# A helical minibinder against a phage tail assembly chaperone

Our target is a protein from Achromobacter annotated as phage tail assembly chaperone protein, E, or 41 or 14. The sequence we are working with may be just one domain of it.

Here is the target: MLDSSFFVSGGVQPRDVELSDGKKHRLYFKEYSGAAFTQYALAIRSKDLKEKAVGMAILIAASLCEADGSEAITFERACELKPEVMQAIFAKVMEVNGVKKEGEGEKNA

The site is mostly helical, with loops alongside. It offers a stretch of nonpolar and aromatic side chains, bordered by charged ones, mainly lysines and an arginine. Facing it is a 93-residue minibinder, which starts out using chiefly its third helix, with salt bridges from its first.

Here is the starting binder: MSKEVRELKKIIDKDIDDFIEEFDELVEENDDLTEDILKKYEKTIKFLKRAAKTVEKDNNLKKLNQILDQVAVVATELFLDIYVFLKEKAARQ

A model of the two together, with the target as the first chain:
């Protein structure tokens, strides 16, 4: 039997996401699987700009959830998010999954 | 381990080179991109070039994997902005 630490934990983490409406939205996130990350990695390497751009939706669908861990959104529905909403949610997906965006913080190093 | 590090560096370098080429082509082909997009493009190119220099110098596998992920995230955000701009432009025809 493989060690349980090899697999996604299923733990649900809340985050407040502030959107352009000025409101904070309480959303819930879980770890995405290696399979979901592989799909994302393939999308960003596609020559098709549309596939590159909607790569965020793959990980959003895999990570965004209800408070009880159940599915909150499908991939197809995540593709319909407004761009600013998609980027804000994606940032929290990466934060929960241990990938912090450092592009804004690398000003003088 | 040194072989694994060398191969990971090649993957990161190829991603960076391909992304820079693709962004340069998109900016060249579209002379009406917004100032916000052009500012993000310049910041993204600067980040990618600095990441390439870091990849050249660093042999830490964990850090290289972090750079691989950061490169993908930064590039994806700019691709989304450009895609949305082009989609809206096409809809006006």
């Amino acid at each position: 039997m493989l060690d349980s630490s090899f697999f996604v934990s299923g733990g649900v983490q809340p985050r407040d996401v502030e959107l352009s409406d000025g409101k904070k939205h309480r959303l819930y996130f879980k770890e995405y699987s290696g399979a979901a990350f592989t799909q994302y990695a393939l999308a960003i390497r596609s020559k098709d700009l549309k596939e590159k751009a909607v790569g965020m939706a793959i990980l959003i669908a895999a990570s965004l959830c209800e408070a009880d861990g159940s599915e909150a959104i499908t991939f197809e529905r995540a593709c319909e998010l407004k761009p600013e909403v998609m980027q804000a949610i994606f940032a929290k997906v990466m934060e929960v999954n241990g990938v912090k965006k450092e592009g804004e913080g690398e000003k003088n190093a | 381990m040194s072989k694994e590090v060398r191969e990971l560096k090649k993957i990161i370098d190829k991603d960076i080179d391909d992304f820079i080429e693709e962004f340069d082509e998109l900016v060249e082909e579209n002379d009406d991109l917004t100032e916000d997009i052009l500012k993000k493009y310049e910041k993204t190119i600067k980040f990618l070039k600095r990441a390439a220099k870091t990849v050249e110098k660093d042999n830490n596998l964990k850090k290289l994997n972090q750079i691989l992920d950061q490169v993908a995230v930064v590039a994806t955000e700019l691709f989304l902005d450009i895609y949305v701009f082009l989609k809206e432009k096409a809809a006006r025809q």

Whenever I describe a structure or an effect on binding, I mean something computed, not measured. At each step we mutate the best design so far, which I call the baseline, and compare the variant with it.

## The charged border and the middle of helix 3

Let's begin on the binder's first helix with D15N. The aspartate forms a salt bridge with the target's R45. The predicted effect is that binding gets much weaker, and the variant cannot be placed on the target with any confidence. Asparagine has nearly the same shape but no charge, so the pairing with arginine is probably what we have lost.

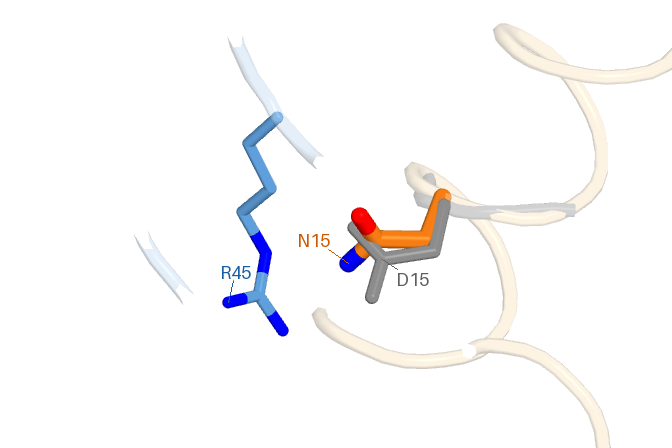
D15N is overlaid on the earlier design's pose beside target R45, with the old side chain in gray, the new one in orange and target residues in blue. Each close-up shows one of several predicted models, with close polar atoms joined by dashes; only those that persist from model to model count as bonds in the text.

Now take L80I, on helix 3, where the leucine rests against the target's A53, M56, M86 and Q87. This variant's modelled grip is far looser than before, and no reliable bound structure emerges. The two side chains are isomers, which points to shape: isoleucine branches next to the backbone, and may suit both the helix and this pocket less well.

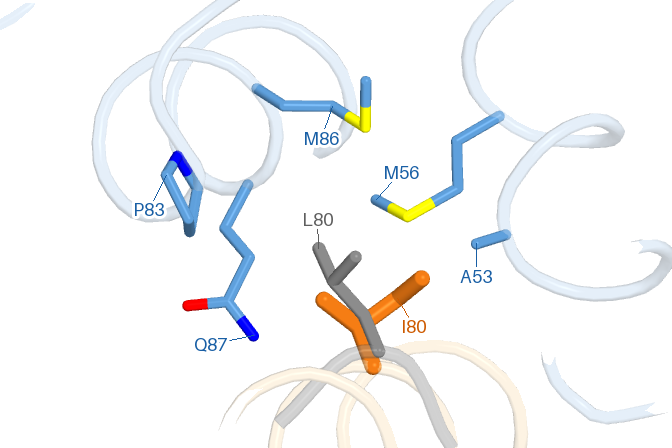
L80I is shown among target residues A53, M56, P83, M86 and Q87.

Q70R changes a binder glutamine that only grazes the target's K100. Predicted affinity shows no real departure from the baseline, so we keep the glutamine. The arginine brushes the target's E106 instead, and trading one marginal contact for another seems to count for little.

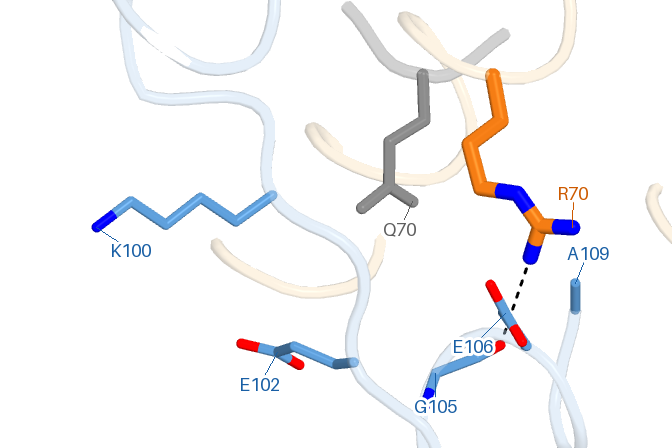
Q70R appears with target residues K100, E102 and E106.

Next comes T76H. This binder threonine hydrogen-bonds to the target's Y40 and lies against its M56. For T76H, expected binding is much lower, and there is no dependable pose to inspect. My inference is that a ring is hard to fit where a small hydroxyl-bearing side chain sits.

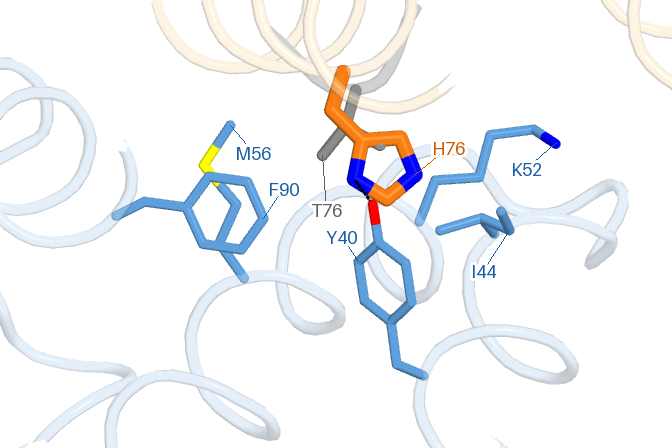
T76H is shown with target residues Y40, I44, K52, M56 and F90.

The step L80K/Y83F changes the binder leucine that contacts the target's A53, M56, M86 and Q87, along with a tyrosine that lies over the target's L49, K50 and A53. The computation gives far weaker binding, with the placement left uncertain. Putting a lysine's charge in a largely nonpolar pocket is a plausible cause, but we cannot separate it from the loss of the tyrosine hydroxyl.

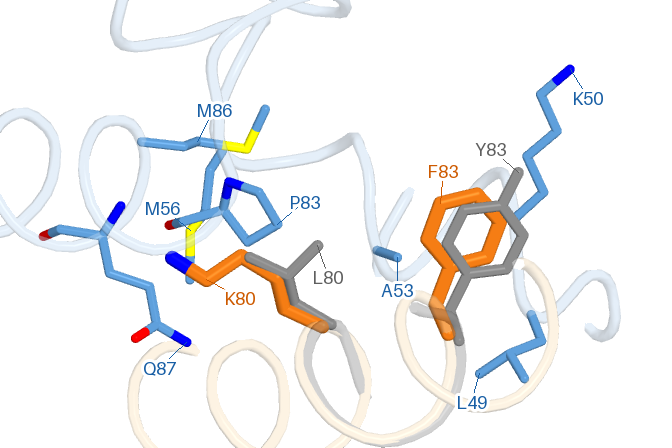
L80K/Y83F is overlaid on the earlier design's pose, with target residues L49, K50, A53, M56, P83, M86 and Q87.

## Helices 1 and 2, and the contact with target Y40

Back on the binder's first helix, I11Y replaces an isoleucine that just reaches the target's R45. The likely effect, by prediction, is that binding gets neither stronger nor weaker. The tyrosine does form a hydrogen bond to R45, but at the border such a bond may be worth little more than the bonds to water it replaces. We keep the isoleucine.

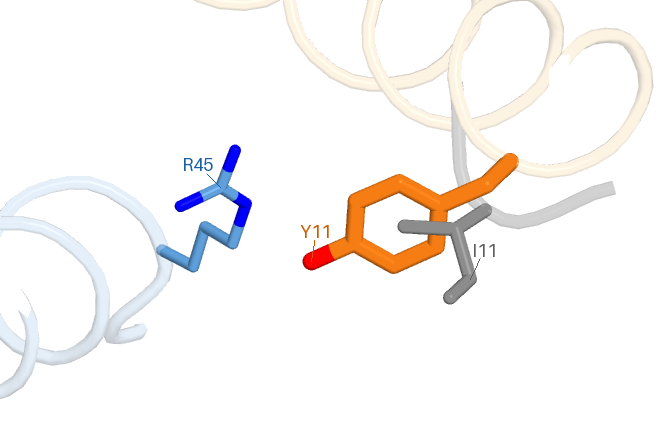
I11Y is shown beside target R45.

R50H sits on the binder's second helix, where the arginine has no lasting contact with the target. The variant's predicted grip is no tighter or looser than before. Histidine makes no lasting contact either, which presumably explains the result, and the baseline stands.

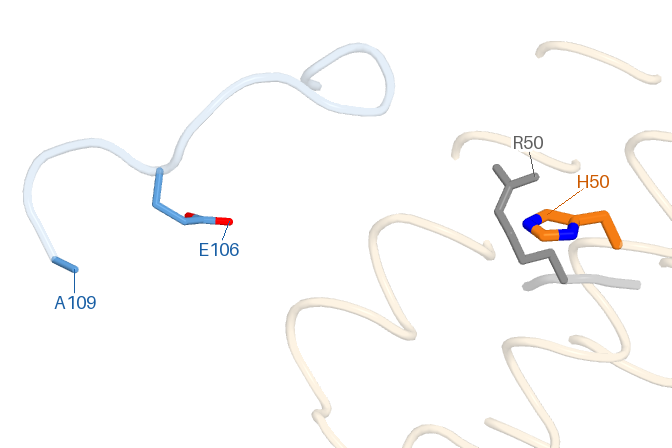
R50H appears with target residues E106 and A109.

R50K/T76Y changes that same arginine together with the binder threonine that touches the target's Y40 and M56. Predicted affinity declines steeply from the baseline, and the bound arrangement is unreliable. I suspect the tyrosine, since position 50 tolerates histidine and position 76 does not, though this step isolates neither mutation.

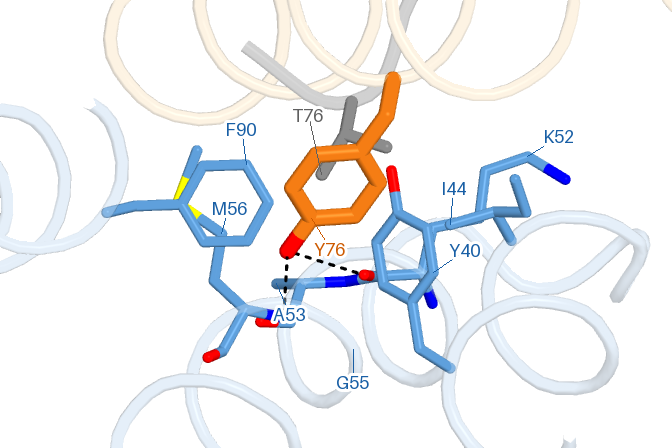
The T76Y mutation is shown with target residues Y40, I44, K52, M56 and F90.

In F19W/K43H, the phenylalanine on binder helix 1 lightly touches the target's I44 and K52, while the lysine on helix 2 has no persistent partner on the target. For this pair, computed binding is lower. Tryptophan may be too bulky here, but without a trustworthy pose the contacts cannot tell us which mutation is responsible. Our baseline is still the starting design.

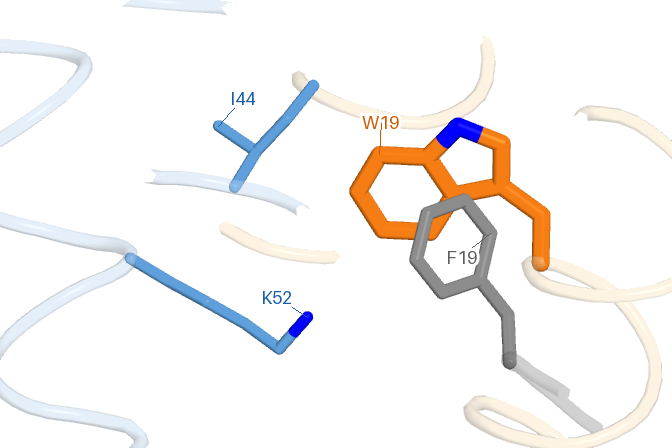
The F19W mutation is shown near target residues I44 and K52.

## The nonpolar face of helix 3

Now consider L80Y, again at the binder leucine that meets the target's A53, M56, M86 and Q87. The computation gives much tighter binding, and L80Y enters the baseline.

The tyrosine keeps those neighbours and also reaches the target's P83. Nearby, binder T76 now packs against target Y40 and F90, while binder V73 shifts from target F90 to V99. A broad, flat ring apparently fills this pocket better than leucine or isoleucine does, and it may help seat the rest of the helix. Notice that a position can reject some substitutions and still have room for a larger side chain.

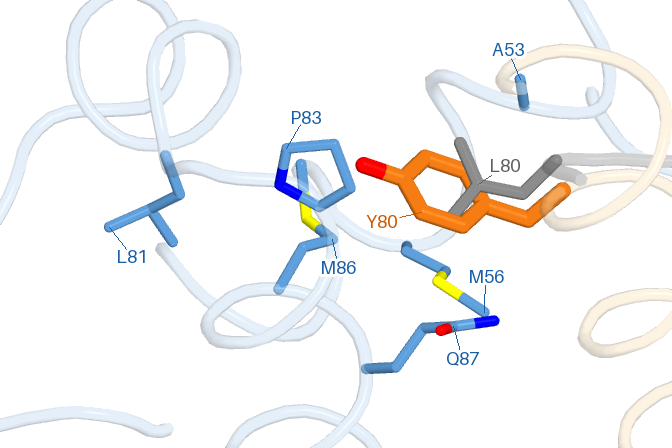
L80Y is shown among target residues A53, M56, P83, M86 and Q87.

That brings us to V73Y. In the current baseline, this binder valine touches the target's M94 and V99. The predicted effect is that binding gets much stronger, so we carry V73Y forward too. The tyrosine retains both contacts and adds the target's F90 and K101. Reach is a likely reason: a longer side chain can cover more of the surface between the target's helix and its adjoining loop.

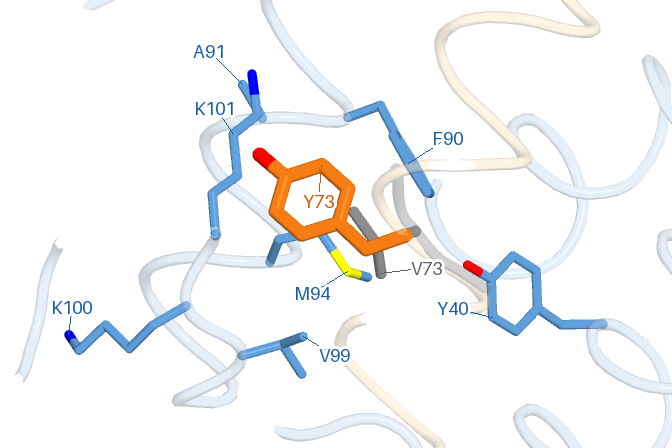
V73Y appears with target residues F90, M94, V99 and K101.

Earlier along helix 3 we have D69A/A72F. The aspartate lies against the target's F37 and V99, and the alanine contacts the target's Y40, with a backbone hydrogen bond as well. The variant's modelled grip is tighter than before, and both mutations join the baseline.

Binder A69 keeps the same neighbours, while F72 holds on to target Y40 and spreads across A41, I44 and R45. Removing a charge from nonpolar surroundings could help, and so could the added packing. Because the mutations arrive together, I cannot credit either alone.

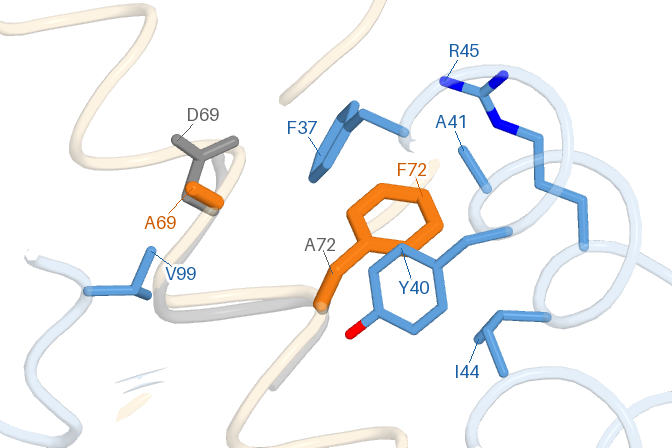
D69A/A72F is shown with target residues F37, Y40, A41, I44, R45 and V99.

F79V shortens a binder phenylalanine that leans on the target's I44, L49 and K52. Predicted affinity stays level with the baseline, which keeps its phenylalanine. The valine reaches only K52, and binder L26 also loses touch with target L49. The lost contacts do not account for an unchanged result, and perhaps this packing simply contributes little.

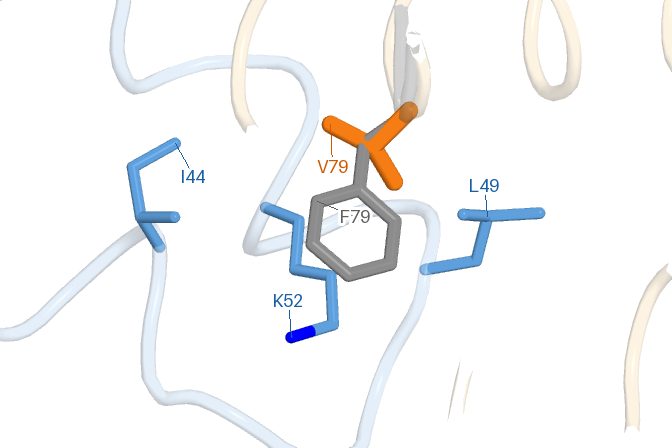
F79V is shown beside target residues I44, L49 and K52.

## The target's lysine-bearing loop and neighbouring helices

In F47D/Y73R, the phenylalanine on binder helix 2 rests on the target's E102, and the tyrosine on helix 3 contacts the target's F90, M94, V99 and K101. For this pair, expected binding is steady, and neither mutation is carried forward.

Binder D47 hardly reaches E102. Binder R73 still lies along target M94, V99 and K101, and adds a hydrogen bond to the V99 backbone and a salt bridge to target E104, but its charge sits close to the like charge of K101. Meanwhile, binder E77 picks up the contact with target F90. Gains and losses may cancel, and the result fits the idea that length matters at position 73.

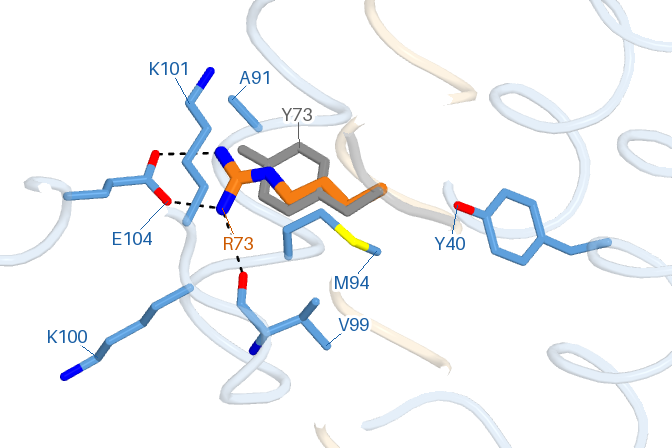
The Y73R mutation appears with target residues M94, V99, K101 and E104.

Now for T76Q/V84E. The binder threonine hydrogen-bonds to target Y40 and is by now nestled among Y40, I44, M56 and F90, while the valine touches the target's P83. Computed binding is weaker, so the baseline stays.

Binder Q76 bonds to the backbone of target K52 instead of to Y40, and no longer touches F90. Binder E84 still meets P83, and binder F47 loses target E102. A poorer fit at position 76 would agree with the other larger residues tried there, although placing a charge against proline may also carry a cost.

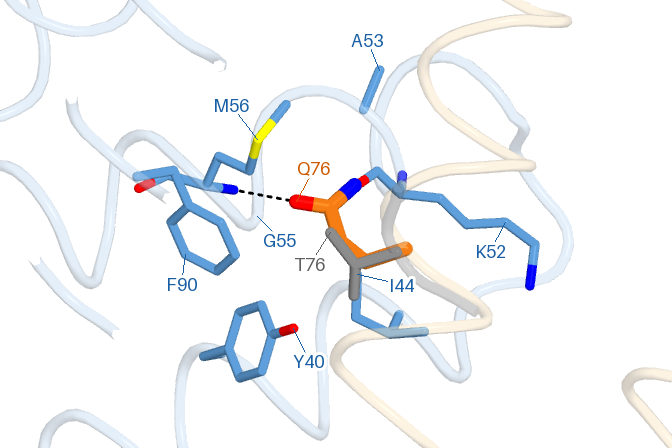
The T76Q mutation is shown with target residues Y40, I44, K52, M56 and F90.

F72V replaces the binder ring that covers the target's Y40, A41, I44 and R45. Binding is predicted to get neither stronger nor weaker, and we keep the phenylalanine.

The valine touches just Y40 and I44. Elsewhere, binder D15 gains packing against target R45, binder Y73 makes a backbone hydrogen bond with target Y40, and binder L26 loses target L49. So the ring appears dispensable. The gain predicted for D69A/A72F might come from modest nonpolar bulk at position 72, from removing the aspartate, or from both.

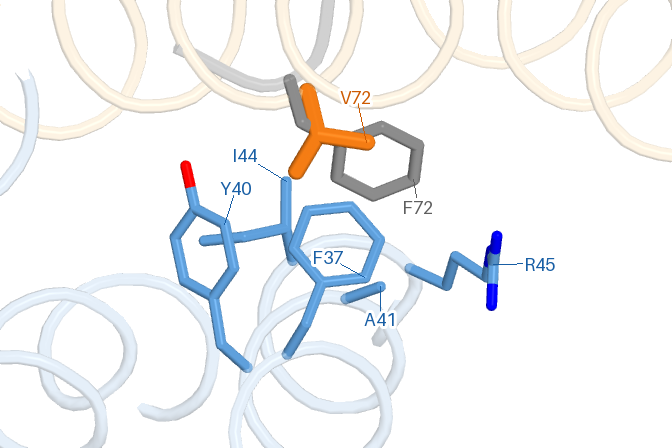
F72V is shown with target residues F37, Y40, A41, I44 and R45.

Y80F removes the hydroxyl from the binder tyrosine that sits among the target's A53, M56, P83, M86 and Q87. The variant's computed grip is about as tight as before, so tyrosine stays. Phenylalanine touches the very same residues. Because only the hydroxyl differs, this comparison suggests that the ring supplies the advantage over leucine.

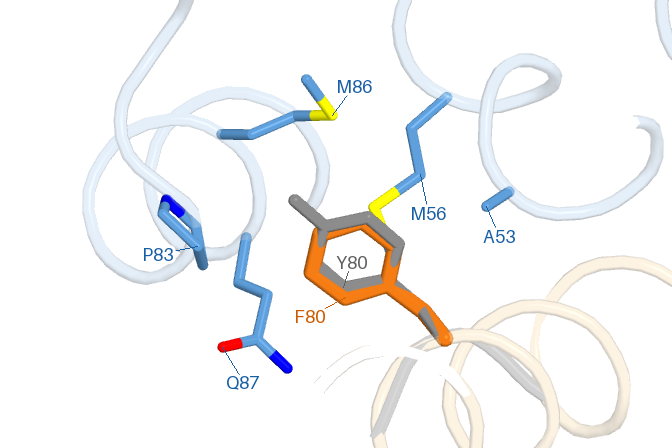
Y80F appears among target residues A53, M56, P83, M86 and Q87.

## The edges near target L49 and V99

In L26I/Q70N, the leucine on binder helix 1 touches the target's L49, and the glutamine on helix 3 now hydrogen-bonds to the backbone of the target's K100. Predicted affinity does not depart appreciably from the baseline, and neither mutation is kept. The isoleucine has no consistent contact with the target, while the asparagine preserves the hydrogen bond. It seems the leucine contact is minor, and a shorter amide can serve at position 70.

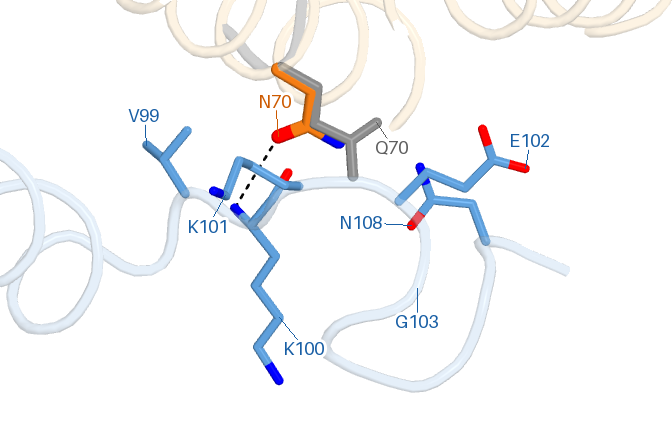
The Q70N mutation is shown with target residues V99, K100, K101 and E102.

A69L enlarges the binder alanine that lies against the target's F37 and V99. For A69L, modelled binding holds steady, and alanine remains. The leucine has the same partners, while binder F47 loses its contact with target E102. The extra bulk finds no new neighbour, which may be why it brings no benefit.

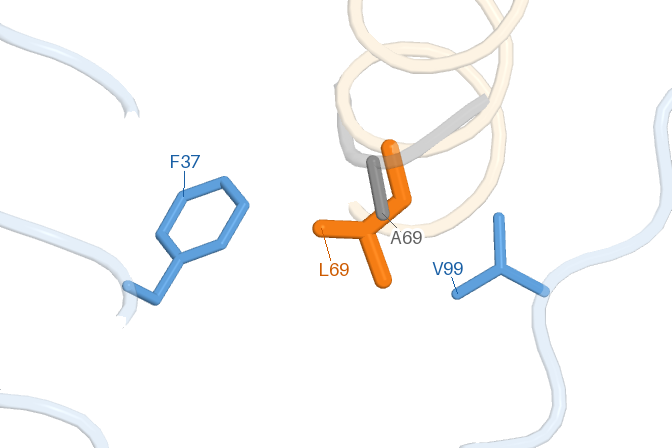
A69L is shown beside target residues F37 and V99.

## The whole interface

The best design overall carries D69A/A72F/V73Y/L80Y. It is predicted to bind far better than the starting design, and its interface is modelled with confidence.

Here is its sequence: MSKEVRELKKIIDKDIDDFIEEFDELVEENDDLTEDILKKYEKTIKFLKRAAKTVEKDNNLKKLNQILAQVFYVATELFYDIYVFLKEKAARQ

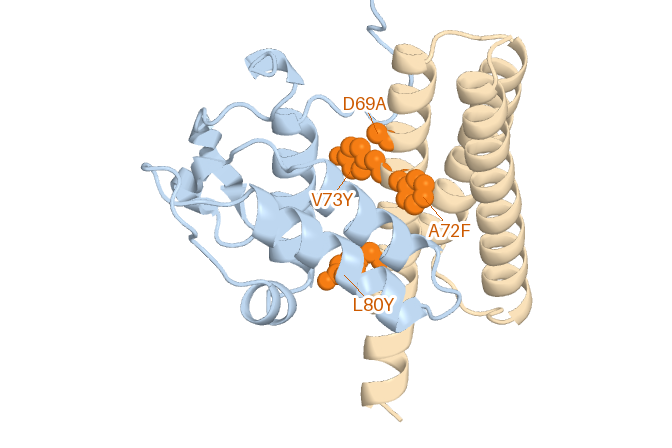
The final complex has the target in pale blue and the binder in pale orange, with orange spheres marking the side chains that differ from the start.

So what does this target want from a binder? The predictions favor a helix with a largely nonpolar face, and the clearest gains come at binder positions 80 and 73. Position 80 does best with an aromatic ring, either tyrosine or phenylalanine, in the pocket around the target's M56, P83 and M86. Position 73 favors a long side chain that spans the target's M94, V99 and K101. Tyrosine does this, and arginine is comparable in the one pairing tried.

Between them, the predictions favor the small threonine at binder position 76, hydrogen-bonded to target Y40. Nonpolar residues at binder positions 69 and 72 are favored as a pair, with some freedom in size. At the border, they favor a negative charge at binder position 15, facing target R45. Binder E22 and E77 also form salt bridges, with target K52 and K101 respectively, though no step tests them.

What the predictions advise against is neutralizing binder D15 or putting isoleucine at position 80, and probably also burying a charge there or crowding position 76 with anything larger. Adjusting peripheral binder positions such as 11, 26, 50 and 70 appears to offer little, so the fit of helix 3 deserves your attention first.